The target was a restriction endonuclease from Nostoc, or possibly one domain of it.

Target sequence: MNNIEYASQVLLELRSRTQLAKLPVVIATLRRISPYVFEELVLTCCFEQGWQIQRNFRYTCDGGIDGRVLILGKLYVIQVKRYADYISPKHIKDFVCCIEGEGANGGFFVHTGITGQLSKQLIRRPDKIILVSGQKLVNFVLGKQLKIVGITIPVKTVNSYQ

Starting nanobody, numbered sequentially along the chain: QVQLVETGGGLVQAGGSLRLSCAASGSTSRIYIMGWFRQAPGKEREFVATILRGIGRTYYADSVKGRFTISRDNGKNMVYLQMHSLKPEDTAIYYCAAAKALALYDPSGYSYWGQGTQVTVSS

Here is the predicted structure of the unmutated complex.
């Protein structure tokens, strides 16, 4: 089973029962899968949002970039961190460098840990770094629409005529 | 492993309606996404509509938005395509497809296919 299929199966399982959709269960599951499966799981959720995924690019900034997405024609970079602990100010500074180095409109910082107070202070513009952790990460994994400050993302749904 | 069987095709006049059904059998518990593709004579197979298992989010080709509705019956492993305001351009063989991984509009991402059902729309 390749990483994309495994990520899809993890999502299917988490979404199959209400008790599996609880924050502690979801976070524990995301921490147990391989970092590569977690990256593909995040990209799968991005694709479900209707975003265009780009996988073939080499990135020049230290700290790595795990993916790129186009949202309404604007480039965003993605970094995924599978941590059980606090996110450091260095992680945030490195990610800001990657956003600027790629000429991106912003970036998604996705993590399973805790965002420390100093790291939060480095996130001065929500439209540049979009933090996806805690309940927001759980909602994203469960397929709920991710709201981005300053961008309205249309929800493509066609209801039956019932 | 997974078998898909389509029903509901036929001949209909332009402006008419049809409802296609797809029954999935076998090892269906791992299906992530199901959907419909169609192929007209001399053309490549094209995306029509898909539905995610579990959360039920739907996706449509622009050419069918507002006219076609995909739905499913979780208790019976059935997926439906309700087609309204049919046009001669909708004439094609309609295929049910399923995958264990996300594969929205790309037919190469679908591992399971039905035999197809003919839809013919006359003027």
């Amino acid at each position: 089973m390749n990483n994309i299929e495994y990520a899809s199966q993890v999502l299917l399982e988490l979404r199959s029962r209400t008790q599996l959709a609880k924050l502690p269960v979801v976070i524990a599951t995301l921490r147990r899968i391989s970092p590569y499966v977690f990256e593909e799981l995040v990209l799968t959720c991005c694709f479900e949002q209707g975003w265009q995924i780009q996988r073939n690019f080499r990135y020049t900034c230290d700290g790595g970039i795990d993916g790129r997405v186009l949202i309404l024609g604007k480039l965003y970079v993605i970094q995924v961190k599978r941590y059980a602990d606090y996110i450091s100010p260095k992680h945030i500074k490195d990610f800001v460098c990657c956003i600027e180095g790629e000429g991106a409109n912003g970036g998604f910082f996705v993590h399973t840990g805790i965002t420390g107070q100093l790291s939060k202070q480095l996130i001065r513009r929500p439209d540049k770094i979009i933090l996806v952790s805690g309940q927001k990460l759980v909602n994203f994994v469960l397929g709920k629409q991710l709201k981005i400050v300053g961008i309205t993302i249309p929800v493509k749904t066609v209801n039956s005529y019932q | 492993q997974v078998q898909l069987v389509e029903t509901g095709g036929g001949l209909v006049q332009a402006g008419g309606s049809l409802r296609l059904s797809c029954a999935a059998s076998g090892s269906t518990s791992r299906i992530y996404i199901m959907g419909w593709f169609r192929q007209a004579p001399g053309k490549e197979r094209e995306f029509v509509a898909t539905i995610l298992r579990g959360i039920g989010r739907t996706y449509y080709a622009d050419s069918v938005k507002g006219r076609f509705t995909i739905s499913r019956d979780n208790g019976k492993n059935m997926v439906y395509l309700q087609m309204h305001s049919l046009k001669p351009e909708d004439t094609a063989i309609y295929y049910c497809a399923a995958a264990k991984a996300l594969a929205l509009y790309d037919p190469s991402g679908y591992s399971y296919w039905g035999q197809g059902t003919q839809v013919t729309v006359s003027s």

All structures and outcomes here were computed by prediction, and none was measured in an experiment.

The first candidate carried Gly54Ser, in the binder's CDR2, and was expected to be a stronger binder than the starting nanobody. Glycine had made no steady contact, whereas serine lay against target Arg15 and formed a hydrogen bond to it. A small hydroxyl side chain can accept a hydrogen bond from arginine while taking up little room, which probably explained the gain. This candidate became the working design.

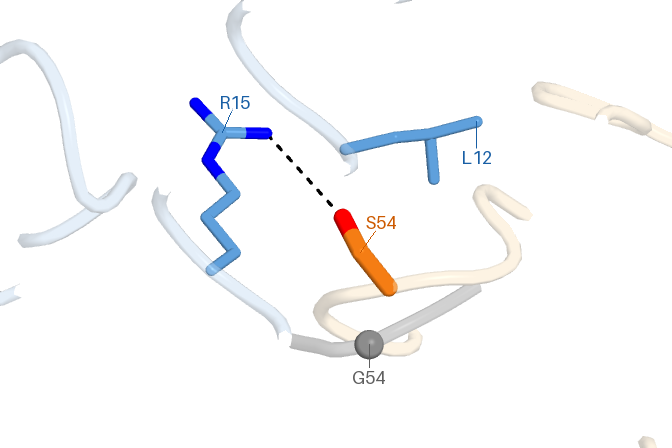
Gly54Ser beside target Leu12 and Arg15, with the old side chain in gray, the new one in orange and target residues in blue. Each close-up shows one of several predicted models, with close polar atoms joined by dashes; some don't hold up in repeat predictions, and the text doesn't count them.

Arg30Lys, in CDR1, left predicted affinity about the same. Both residues rested against target Gln9 and hydrogen-bonded to it through their backbone, so one long, positive side chain apparently stood in for the other. The working design kept Arg30.

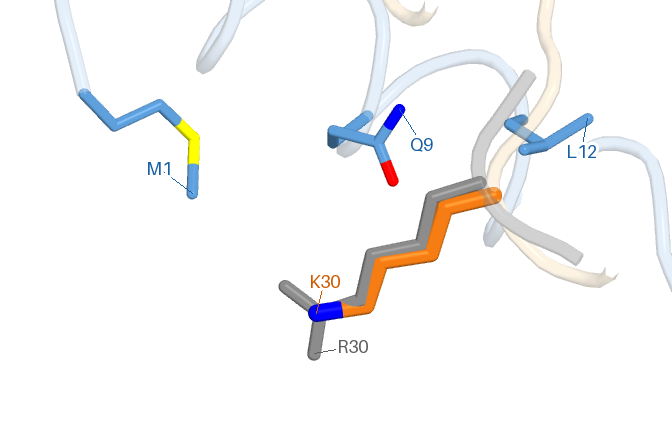
Arg30Lys with target Met1, Gln9 and Leu12.

The next candidate combined Leu52Val in CDR2 with Tyr105Leu in CDR3, and the result was a predicted gain. Leu52 had packed against target Glu48, while the shorter valine only grazed it and Phe47. Tyr105 had lain against target Phe47 and Tyr161, while leucine found no steady partner.

The pose also shifted. Binder Ile55 now met target Glu48, and binder Tyr59 packed against target Phe47 and hydrogen-bonded to its backbone. Binder Tyr32 lost its contact with target Leu11 and its hydrogen bond to Arg15, and binder Arg57 lost its bond to the backbone of target Gly143. Smaller side chains may have let the nanobody settle more favorably, but neither edit could be credited alone. Both were carried forward.

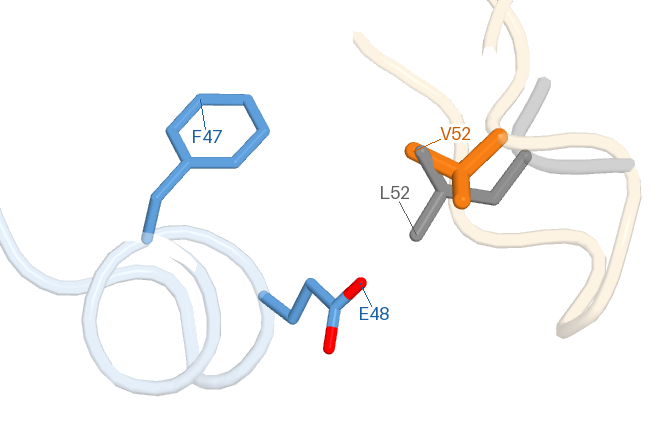
Leu52Val with target Phe47 and Glu48.

With Arg57Lys in CDR2, predicted affinity was essentially unchanged. Arginine had donated a hydrogen bond to the backbone of target Glu48, and lysine merely brushed Glu48, Gln49, Gly50 and Val158. That bond therefore seemed to contribute little. The edit was not kept.

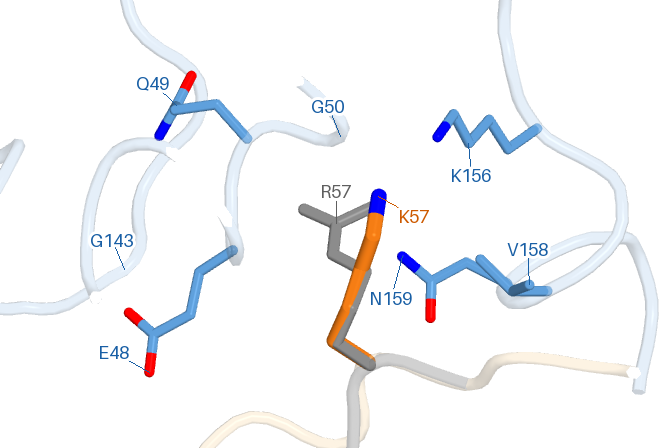
Arg57Lys among target residues including Glu48, Gln49, Gly50 and Val158.

Tyr32His, in CDR1, produced a large predicted loss. Tyrosine had packed against Ser8, Leu12 and Thr44 on the target's helices and hydrogen-bonded to Glu48. Histidine kept the bond and the Ser8 contact but reached neither Leu12 nor Thr44. In CDR3, the backbone hydrogen bonds from Lys100 to target Gln9 and from Leu102 to target Ser8 also disappeared. The smaller, more polar ring probably filled this site too poorly to support the surrounding interface, and Tyr32 stayed.

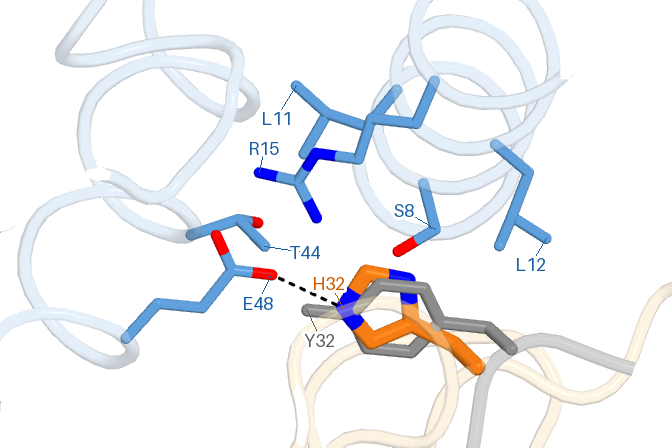
Tyr32His with target Ser8, Leu11, Leu12, Arg15, Thr44 and Glu48.

The candidate bearing Gly56Leu in CDR2 was a poorer predicted binder. Neither residue touched the target steadily, although a salt bridge between binder Lys100 and target Glu5 was lost elsewhere. The local contacts did not explain the result; glycine may have allowed a loop shape less accessible to leucine. The edit was dropped.

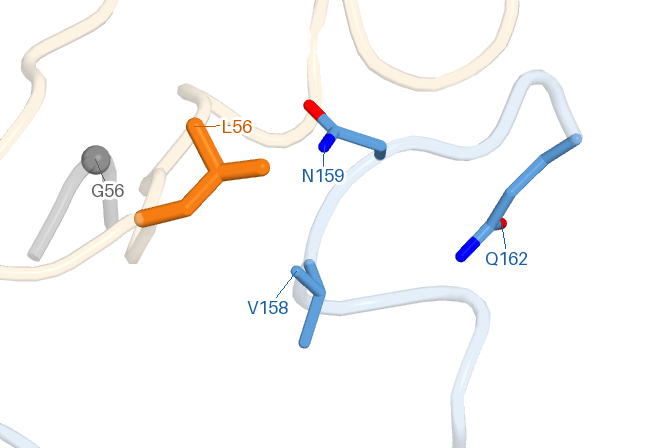
Gly56Leu with target Val158, Asn159 and Gln162.

Tyr32His then appeared together with Thr58Leu in CDR2, and predicted affinity was far lower than that of the working design. The nanobody could not be placed reliably on the target, so no new contacts could be read. Thr58 had made no steady contact, and the histidine alone had already been very costly, which left the part played by Leu58 unknown. Neither edit was retained.

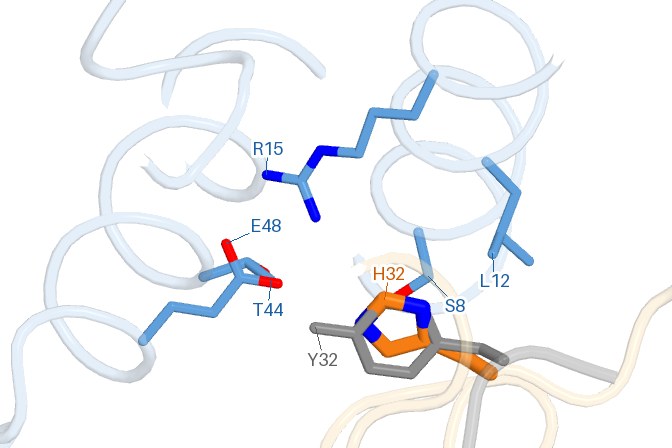
Tyr32His with target Ser8, Leu12, Arg15, Thr44 and Glu48.

A candidate with two CDR1 edits, Ser29Ala and Ile31Thr, was expected to be a weaker binder. Both original residues had lightly touched target Leu12; threonine still did, but alanine did not. The pose moved, bringing binder Asp62 and Lys65 into hydrogen bonds with target Ser160, and binder Leu104 against target Tyr161. In exchange, binder Arg30 lost a hydrogen bond to target Gln9, Tyr32 its packing with target Leu12, and Tyr59 its bond to the backbone of target Phe47. The new contacts apparently did not repay these losses. The effects of the two edits could not be separated, and both were set aside.

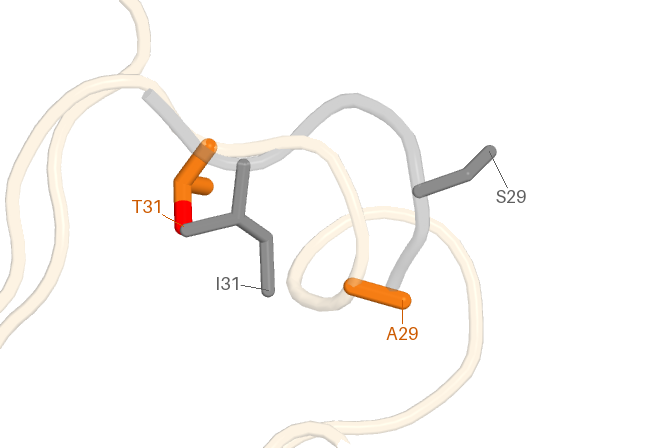
Ser29Ala and Ile31Thr, with no target residue close enough to be drawn.

Ile51Glu, in CDR2, made no appreciable difference to predicted affinity. Neither side chain engaged the target steadily, which may be why the new charge was tolerated. Elsewhere, binder Arg57 regained its bond to the backbone of target Gly143 and binder Leu104 met target Ile53, while the Lys100 salt bridge to target Glu5 was lost. The working design retained Ile51.

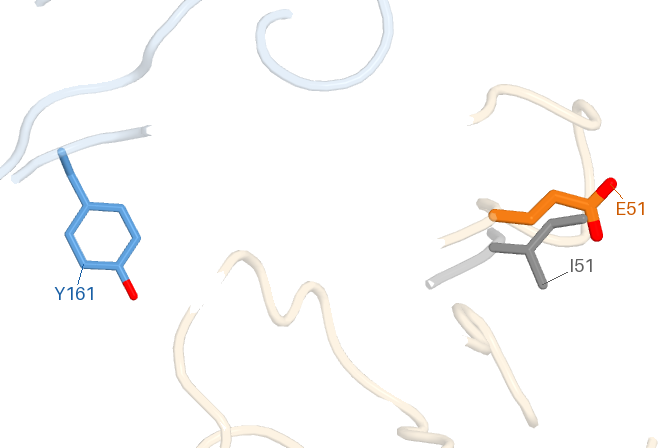
Ile51Glu with target Tyr161.

Pairing Tyr32Glu in CDR1 with Ile55Pro in CDR2 gave a much poorer predicted binder. No dependable pose emerged. In the working design, Tyr32 had covered target Ser8, Leu12 and Thr44, and Ile55 had nestled against target Arg15, Glu48 and Gly143. Glutamate would remove the ring and put a negative charge near target Glu48, and proline could distort CDR2. Either or both might have been responsible, and neither was kept.

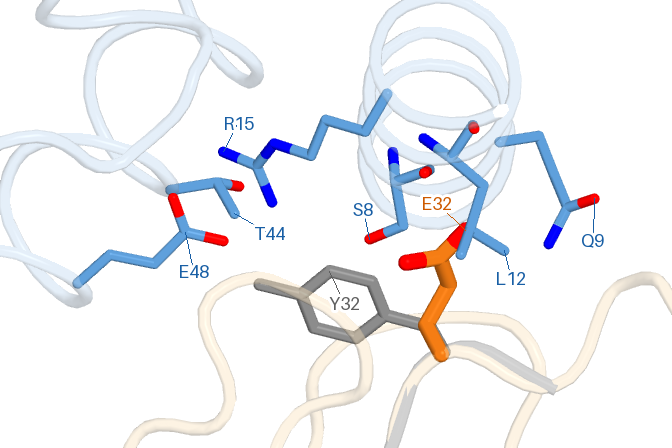
Tyr32Glu, laid onto the earlier design's pose, with target Ser8, Gln9, Leu12, Arg15, Thr44 and Glu48.

The single CDR2 edit Ile55Tyr lowered predicted affinity sharply. Again the binder's placement was too uncertain to give contacts. The space that isoleucine had occupied among target Arg15, Glu48 and Gly143 was plausibly too tight for a long, rigid aromatic side chain. Ile55 remained.

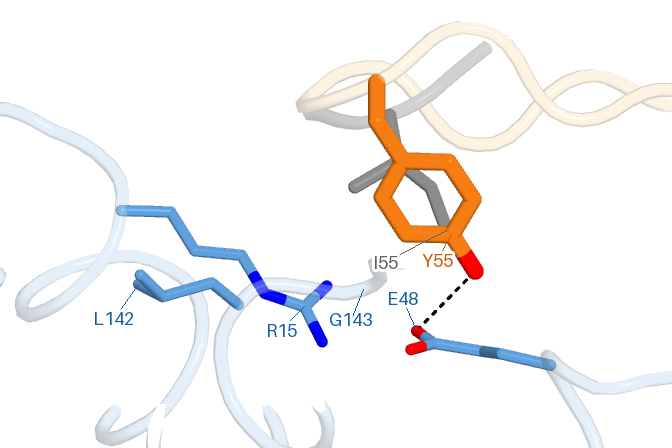
Ile55Tyr with target Arg15, Glu48, Leu142 and Gly143.

The candidate combining Tyr32Gln in CDR1 with Tyr59Val in CDR2 was expected to be a far weaker binder. It too lacked a trustworthy pose. Glutamine could offer hydrogen bonds but not the broad packing face of Tyr32, and valine had neither the reach nor the hydroxyl with which Tyr59 had engaged target Phe47. How the loss divided between them was unknown, and both tyrosines stayed.

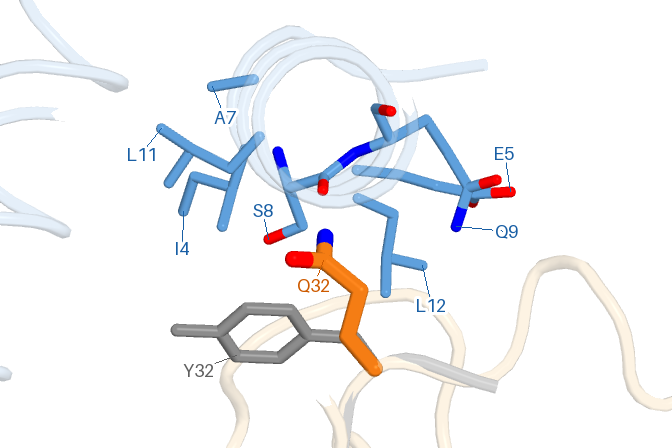
Tyr32Gln, laid onto the earlier design's pose, with target residues including Ser8, Gln9, Leu11 and Leu12.

With Leu104Asn in CDR3, predicted affinity was higher. Leucine had packed against target Phe47, whereas the polar asparagine only skimmed it, and the salt bridge from binder Lys100 to target Glu5 disappeared. The contacts did not account for the gain. That bridge had now been lost in poorer, unchanged and better candidates, so it was unlikely to be decisive. Asn104 entered the working design.

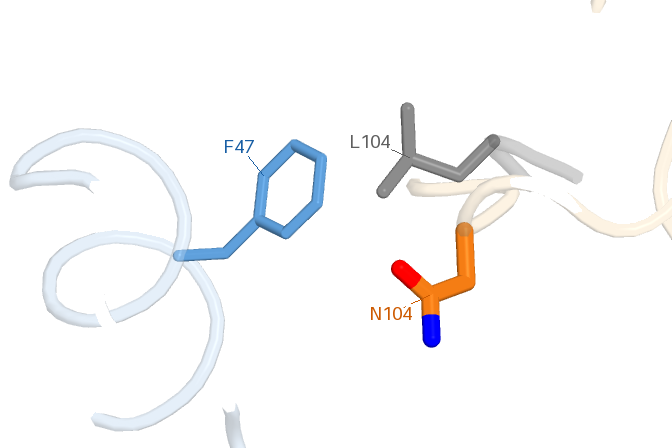
Leu104Asn with target Phe47.

Ile31Leu, in CDR1, yielded a comparable predicted binder. Both isomers made only glancing contact with target Leu12, so moving the branch point probably altered little at the interface. The edit was not adopted.

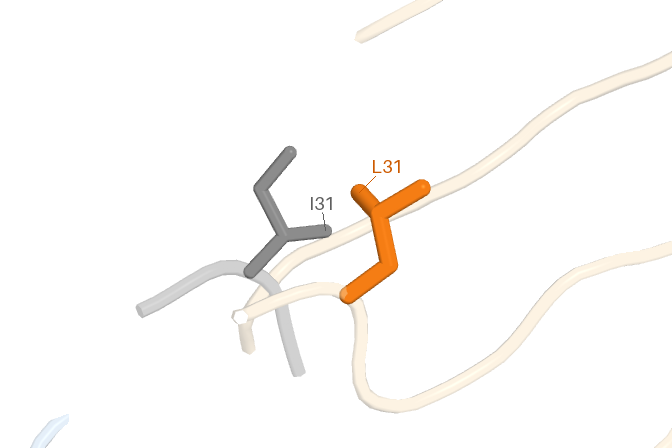
Ile31Leu, with no target residue near enough to be drawn.

Tyr32Phe, also in CDR1, brought neither a clear predicted gain nor a loss. Phenylalanine gave up the hydrogen bond to target Glu48 but kept the packing against Ser8, Leu12 and Thr44 and added Leu11. Elsewhere, binder Leu105 met target Phe47, and binder Arg30 lost a hydrogen bond to target Gln9. Histidine had kept the Glu48 bond, lost packing and fared far worse, so the comparison suggested that the large hydrophobic ring mattered more than the hydroxyl. Tyr32 was retained.

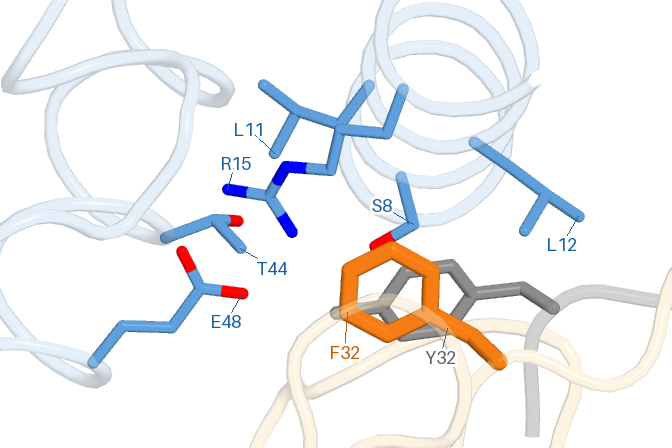
Tyr32Phe with target Ser8, Leu11, Leu12, Arg15, Thr44 and Glu48.

The best design overall carried Leu52Val, Gly54Ser, Leu104Asn and Tyr105Leu, and its predicted affinity was far higher than that of the starting nanobody. Its interface was modelled with confidence.

Final sequence: QVQLVETGGGLVQAGGSLRLSCAASGSTSRIYIMGWFRQAPGKEREFVATIVRSIGRTYYADSVKGRFTISRDNGKNMVYLQMHSLKPEDTAIYYCAAAKALANLDPSGYSYWGQGTQVTVSS

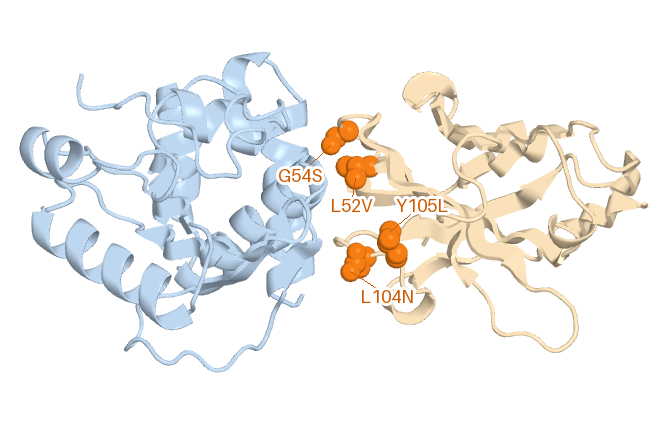
The whole final complex, with the target in pale blue, the binder in pale orange and the side chains that differ from the start as orange spheres.

Taken together, the predictions favored tyrosine or phenylalanine at binder position 32, lying across target Ser8, Leu12 and Thr44. In CDR2 they favored a small hydrogen-bonding serine at 54 for target Arg15, and a compact aliphatic isoleucine at 55 among target Arg15, Glu48 and Gly143. Binder Tyr59 and Leu102 covered target Phe47, while binder Lys100 and Ala101 lay along the target's first helix, though none of these four was varied alone. Arginine and lysine served about equally at binder positions 30 and 57.

More contact was not always better: the predictions preferred the smaller Val52 and Leu105 as a pair, and asparagine over leucine at 104. They disfavored histidine at 32, a bulky tyrosine at 55, leucine in place of Gly56, and Ser29Ala combined with Ile31Thr. Every paired edit that replaced Tyr32 with a more polar residue also brought a large predicted loss.